# Fitting an antibody around a lone lysine

A single lysine stood out at this site, the only basic residue on a surface crowded with glutamates and aspartates. It belonged to the target, a bacterial regulator of competence-specific genes. The binder was an antibody Fv.

Target sequence: MELAEFLAPLGQITVSRFFGGAGLSIDKLQFAFVIKGTLYLRVDERSRPAFEARGCQPFRYATKEKTVTVGSYYEVPAEIADEPDALLDWVSRLRRGALS

Starting antibody: VH: EVQLLESGGGLVQPGGSLRLSCAASGFTFDDYAMSWVRQAPGKGLEWVSSIKAGNGRTYYADSVKGRFTISRDNSKNTLYLQMNSLRAEDTAVYYCARTYDKYSLISRTMDVWGQGTTVTVSS VL: QAVLTQPASLSASPGASASLTCTLRSGKLSPRQIIYWYQQKPGSPPQYLLRYRSDSSKQQGSGVPSRFSGSKDASANAGILLISGLQSEDEADYYCMIWRSSRAVFGGGTKLTVL

The predicted pose of the binder on its target:
Amino acid sequence: MELAEFLAPLGQITVSRFFGGAGLSIDKLQFAFVIKGTLYLRVDERSRPAFEARGCQPFRYATKEKTVTVGSYYEVPAEIADEPDALLDWVSRLRRGALS
Amino acid sequence: EVQLLESGGGLVQPGGSLRLSCAASGFTFDDYAMSWVRQAPGKGLEWVSSIKAGNGRTYYADSVKGRFTISRDNSKNTLYLQMNSLRAEDTAVYYCARTYDKYSLISRTMDVWGQGTTVTVSS
Amino acid sequence: QAVLTQPASLSASPGASASLTCTLRSGKLSPRQIIYWYQQKPGSPPQYLLRYRSDSSKQQGSGVPSRFSGSKDASANAGILLISGLQSEDEADYYCMIWRSSRAVFGGGTKLTVL
């Protein structure tokens, strides 16, 4: 997976595939997943405001009855997603608790 | 066979509007980001707009922001570009392009292009 | 606002090699930056040729001959498209492109003439 190779400086990345996407883990802790070309990063209460301030949305999916929001995963800011060095830095800072 | 076919171009006065369409076939349209790229007569390529799969987020070149709207109808496998407040400098051939980013955020290749539709903005 | 600069024209003989440069004029070209290359023949839409990030992270477009290859020149802050064994059908316009902040930026294009 090209994304896992790109993020390799973060550590030994394990890729777990599922229908419609792939999850990325380090030390058995999933920190990201990709669905339909959108990268979602795991957030917590300290980091979530940095994503929301940039207009990032949480991952959502529809069921027949309702839309489910997964508030622990947010899309990457648009200005970061296409800047390779910025993306690596953003994810690194997120994982170390340095984004808040 | 993967195909993209643009339509809706024509002659329009400055300040006018046009809606371009791009009919897609031969692939799972819902899974791909799509882009519009234009080329003025005798000039190079200029990216205009993109729309992601999944979340449907849209992006625009500064030169068209606020005047153009990209959209998609996944049930019809069709990409659209609504162009308002047209200017002479919008005169170009408009291409739609499939932007490959299924399962990959890093590589965003425009791997399939349509033949283009011509927009002429003239007084 | 990234700017990619390409020479307007380049000529080379059949069987020779052509080296087409794509220089980033704003900021440093990162080792992680992907550079995309497109070919456009007169009267036709552009076609994807290849992308290059590094020797371990690159892709040839479907049906694109192996005589087309990408590289980077860090000292020149540039991506490079190398075309070896030039053939008359290689006469075309060549565009480089990068993504910056979810926006694609094209170079101005190079017209390659095969004499």

Every structure and binding outcome here was computed, not measured. H: and L: mark the antibody's heavy and light chains, each numbered sequentially, and unprefixed residues are the target's. Each variant was compared with the parent sequence, the best design up to that point.

## H:N55->G/H:I106->N

H:N55 in CDR-H2 hydrogen-bonded to E75, while H:I106 in CDR-H3 rested against E2, L3 and F6. All told, the variant was predicted to bind more weakly. No reliable pose emerged, but losing a hydrogen bond and putting an amide beside hydrophobic residues were plausible costs.

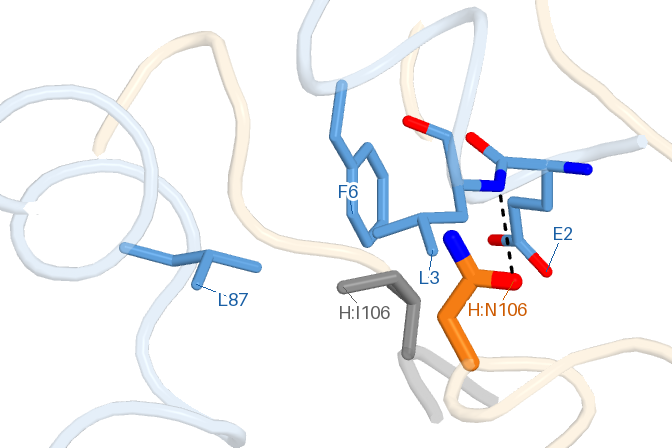
H:I106->N near E2, L3 and F6, with the old side chain gray, the new one orange and target residues blue. Each close-up shows one of several predicted models, with close polar atoms joined by dashes; the text follows the consensus of the predictions, so the two can differ.

## H:R57->S

H:R57 in CDR-H2 formed a salt bridge with E75 and a hydrogen bond to the G55 backbone. The model said serine weakened the interface. Both contacts vanished, probably because serine is short and uncharged, and a new H:D30 salt bridge with K36 did not compensate.

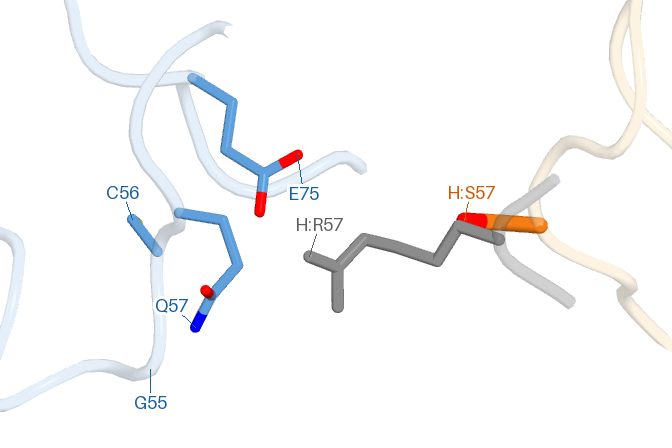
H:R57->S beside G55 and E75.

## H:N55->Y/L:R51->F/L:R103->Y

H:N55 bonded to E75, framework residue L:R51 paired with E2, and L:R103 had no lasting contact. This variant was expected to lose much of its affinity. It could not be placed confidently, though removing two positive charges presumably suited the acidic site poorly.

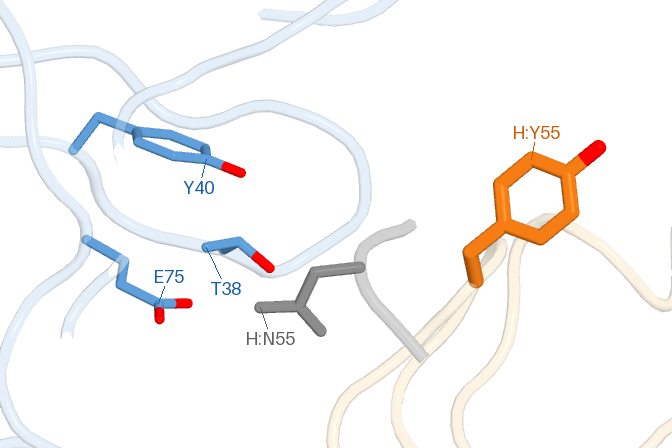
H:N55->Y near T38, Y40 and E75, overlaid on the parent's pose.

## H:G54->R

H:G54 in CDR-H2 only grazed K36. With arginine there, the prediction was that binding would be badly compromised. There was no dependable pose, but a long cation might crowd this spot and repel the lysine.

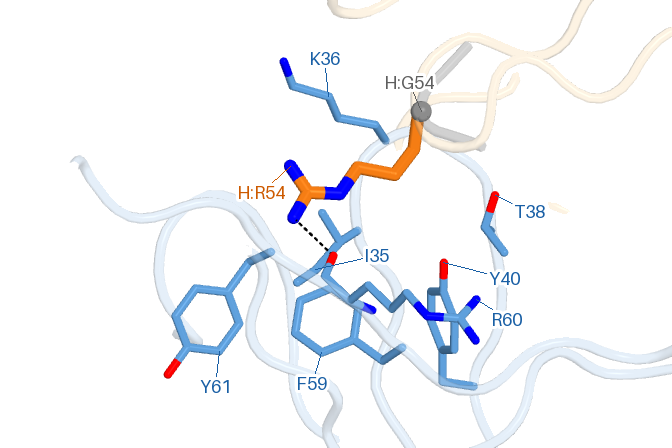
H:G54->R near K36, T38 and Y40.

## L:S30->I

L:S30 in CDR-L1 hydrogen-bonded to D85. Overall, the variant's modelled binding was about the same. Isoleucine merely brushed D85 and the pose shifted: H:Y103 gained contact with K36 and G37, while H:R108 traded its D82 salt bridge for a bond to the A81 backbone. The serine's bond seemed dispensable.

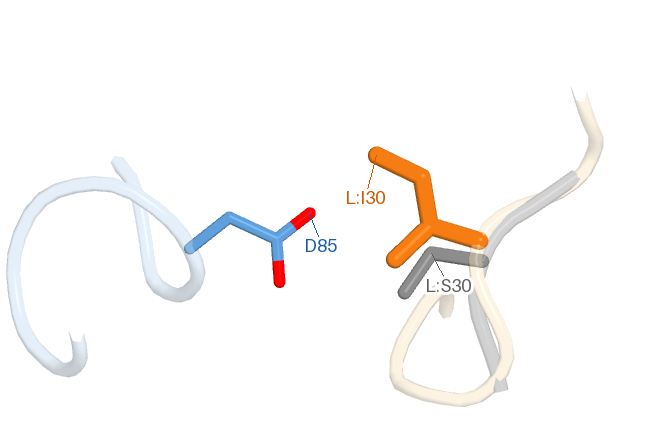
L:S30->I beside D85, with the parent overlaid on the new pose.

## H:K52->Y/H:R57->T/L:W99->H

H:K52 skimmed G37 and T38, H:R57 held G55 and E75, and L:W99 lay against D82. According to the model, the substitutions greatly weakened the interface. No trustworthy pose remained, though the earlier serine variant suggested that losing H:R57 contributed.

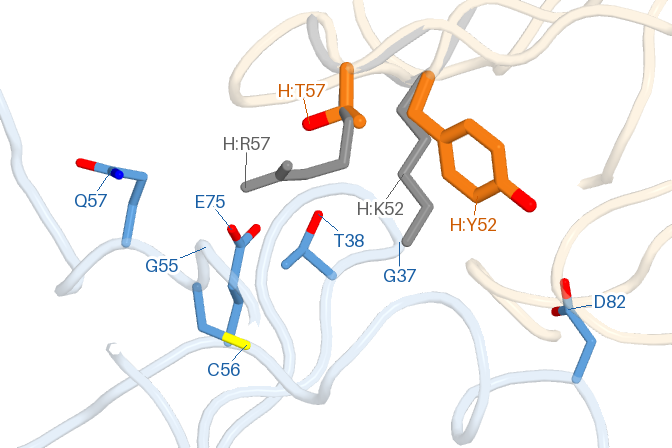
H:R57->T and H:K52->Y near G37, T38, G55 and E75, overlaid on the parent's pose.

## H:G54->D

Aspartate replaced the glycine that grazed K36. The variant was predicted to gain affinity and became the parent sequence. H:D54 nestled against K36, T38 and Y40 and hydrogen-bonded to Y40. A short acid probably fitted beside the lysine in a way that arginine could not.

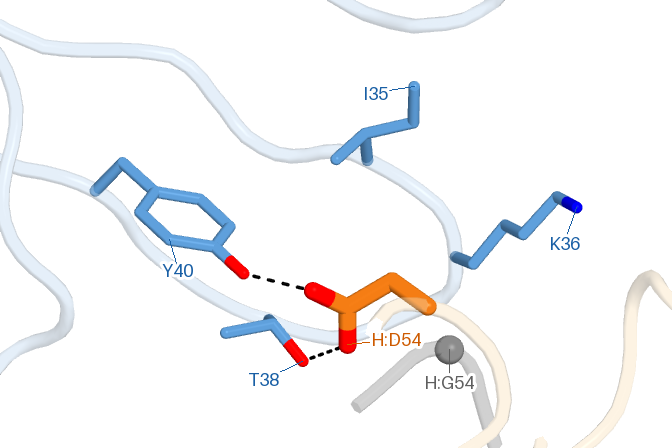
H:G54->D with K36, T38 and Y40.

## H:A53->E/H:D54->E/L:S57->D

In the new parent, H:A53 touched K36, H:D54 engaged K36, T38 and Y40, and L:S57 in CDR-L2 hydrogen-bonded to E2. If these substitutions were made, binding was expected to suffer severely. No pose was convincing. The glutamates may have been too long, or L:D57 may have repelled E2.

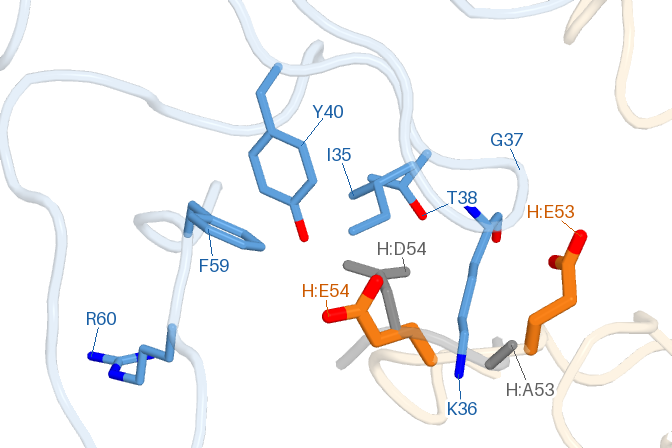
H:D54->E and H:A53->E around K36, T38 and Y40.

## L:S101->A

L:S101 in CDR-L3 lightly touched A78, E79, D82 and E83. On balance, computed binding hardly differed, and the parent was kept. Alanine settled against E79, suggesting that the hydroxyl added little.

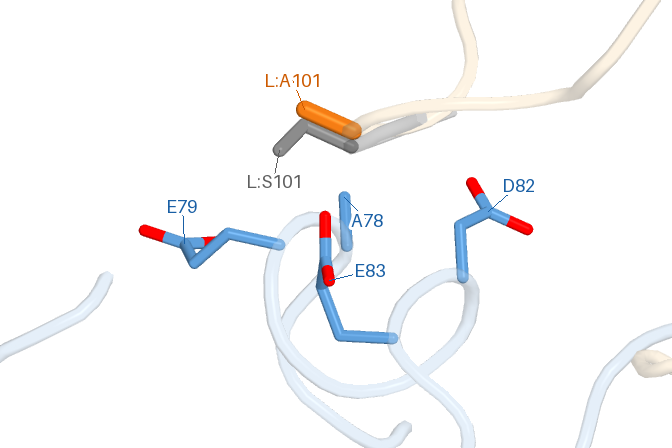
L:S101->A beside A78, E79, D82 and E83.

## L:S30->L/L:W99->V

L:S30 bonded to D85, and L:W99 in CDR-L3 leaned on D82. The model indicated a weaker interface. Leucine scarcely reached D85, while valine still met D82. Since isoleucine had been tolerated in place of L:S30, losing the broad tryptophan ring was the likelier cause.

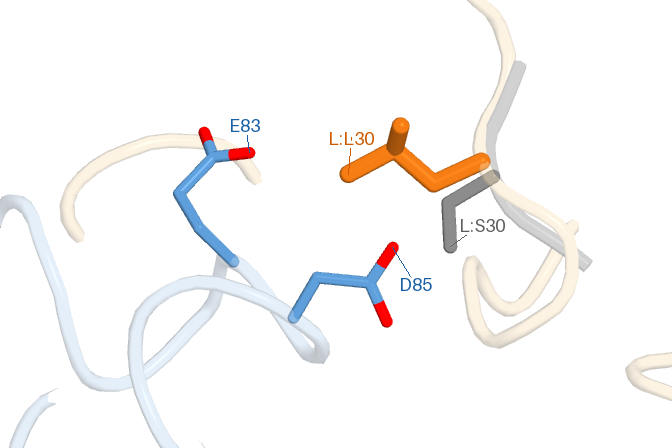
L:S30->L near E83 and D85.

## H:Y100->Q/L:R32->L/L:S57->N

H:Y100 covered K36 and G37, and L:S57 bonded to E2. L:R32 lay along F6 and P84 and formed a salt bridge with D85. The variant was predicted to lose affinity. Glutamine made no stable contact, asparagine only brushed E2 and E5, and leucine kept the packing without the salt bridge. Any of these losses could have mattered.

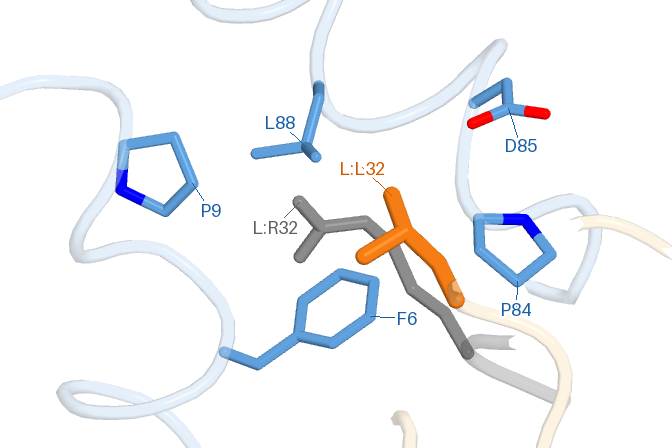
L:R32->L near F6, P84 and D85.

## L:P31->S/L:R32->G/L:S102->G

In CDR-L1, L:P31 had no steady partner, while L:R32 met F6, P84 and D85. L:S102 bonded to D82 through its backbone. With these substitutions, binding was expected to improve, and the variant became the parent sequence.

L:S31 stayed clear of the target, L:G32 grazed P84 and L:G102 kept the backbone bond. Both polar links to D85 disappeared, but L:S101 gained E79 packing and a backbone bond to D82, and H:Y59 met A78. More flexible loops may have seated better against this helical stretch.

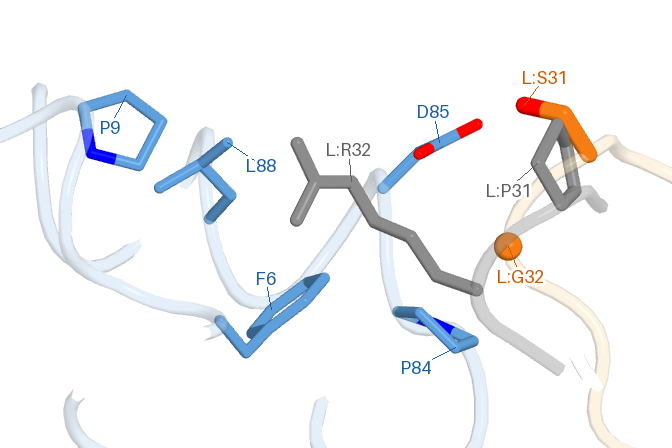
L:R32->G and L:P31->S near F6, P84 and D85.

## H:N55->T/H:R108->Y/L:G32->A

H:N55 bonded to E75, H:R108 in CDR-H3 paired with D82, and L:G32 skimmed P84. Altogether, the variant bound far more weakly in the prediction. Without a reliable pose the cause stayed unclear, although two partners of target acids had been replaced at once.

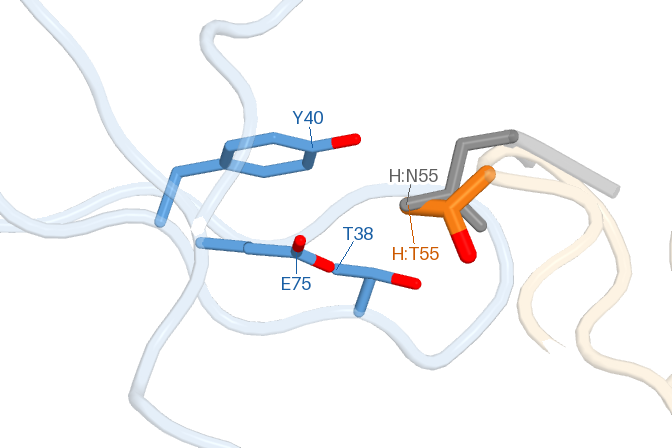
H:N55->T near T38, Y40 and E75.

## L:Q33->R/L:S101->A

L:Q33 in CDR-L1 just reached P84, while L:S101 touched E79 and made a backbone bond to D82. The model said this pair strengthened the interface, and both were carried forward.

L:R33 hydrogen-bonded to the D82 backbone and formed a salt bridge with E83, although L:R100 lost its packing there. Alanine preserved the serine's contacts and had been neutral in an earlier parent, so the arginine probably supplied the gain.

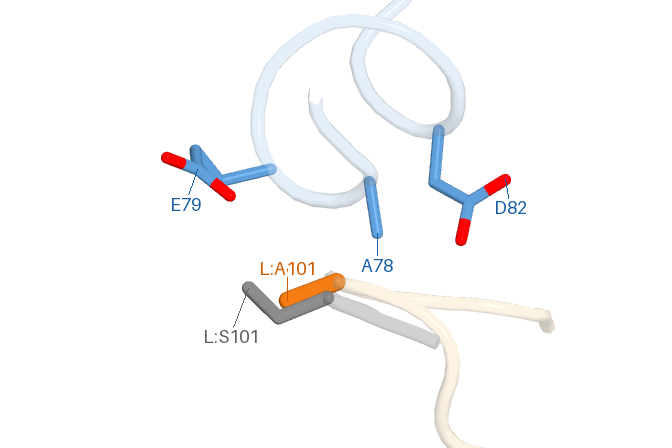
L:S101->A with A78, E79 and D82.

## L:G32->F

L:G32 made only glancing contact with P84. The phenylalanine variant was expected to suffer a large drop in affinity. Its ring lay against F6, P84 and D85, and H:K52 met T38, while H:I106 lost contact with E2. These contacts did not explain so large a drop; perhaps the loop now depended on glycine's flexibility.

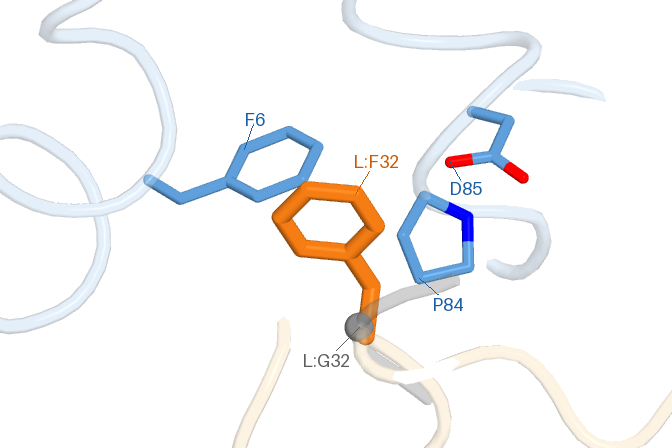
L:G32->F beside F6, P84 and D85.

## H:A33->E/H:L105->T

H:A33 in CDR-H1 had no persistent contact, and H:L105 in CDR-H3 sat against M1 and V34. Were both changed, predicted binding would be essentially untouched, so the parent stayed. Glutamate found no partner, while threonine met V34, G37, T38 and L39. H:K52 gained a bond to the G37 backbone as H:A53 left K36, so gains and losses may have cancelled.

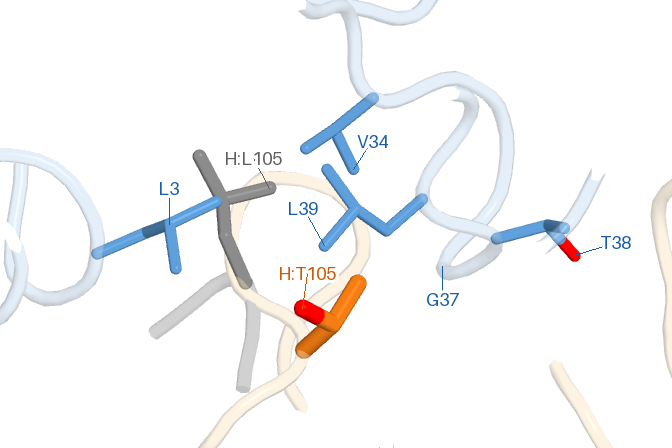
H:L105->T near V34, G37, T38 and L39, with the parent overlaid on the new pose.

## What the target favored

The best design combined H:G54->D/L:P31->S/L:R32->G/L:Q33->R/L:S101->A/L:S102->G. It was predicted to bind far better than the starting antibody, with a confidently modelled interface.

Final antibody: VH: EVQLLESGGGLVQPGGSLRLSCAASGFTFDDYAMSWVRQAPGKGLEWVSSIKADNGRTYYADSVKGRFTISRDNSKNTLYLQMNSLRAEDTAVYYCARTYDKYSLISRTMDVWGQGTTVTVSS VL: QAVLTQPASLSASPGASASLTCTLRSGKLSSGRIIYWYQQKPGSPPQYLLRYRSDSSKQQGSGVPSRFSGSKDASANAGILLISGLQSEDEADYYCMIWRAGRAVFGGGTKLTVL

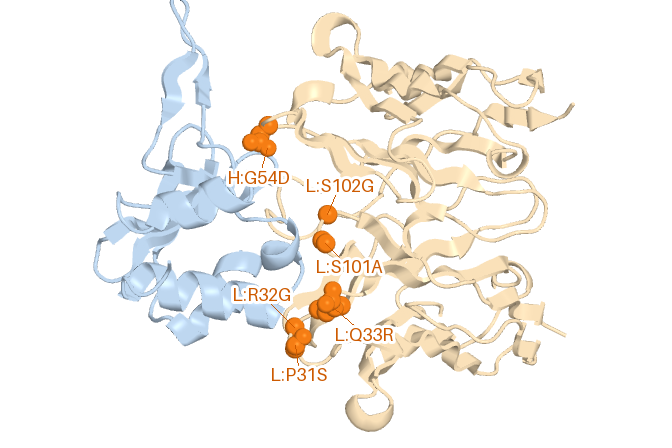
The final complex, with the target pale blue, the binder pale orange and side chains that differ from the start as orange spheres.

Around K36, the predictions favored short acids at H:D31 and H:D54, the latter also bonding to Y40, with H:A53 and H:Y100 providing packing. The target's acids called for cations and hydrogen-bond donors. H:N55 and H:R57 served E75, while H:S104, H:S107, L:R51 and L:S57 surrounded E2. H:R108 paired with D82, and L:R33 and L:R100 with E83.

Hydrophobic H:I106 covered L3, and small residues sufficed at L:A101 and L:G102, where the backbone did the hydrogen bonding. L:S30 and H:L105 tolerated some change.

The clearest things to avoid, each predicted from a single substitution, were arginine at H:54, serine at H:57 and phenylalanine at L:32. Combined substitutions also argued, less directly, against shrinking L:W99, replacing H:N55 or pointing an acid at E2.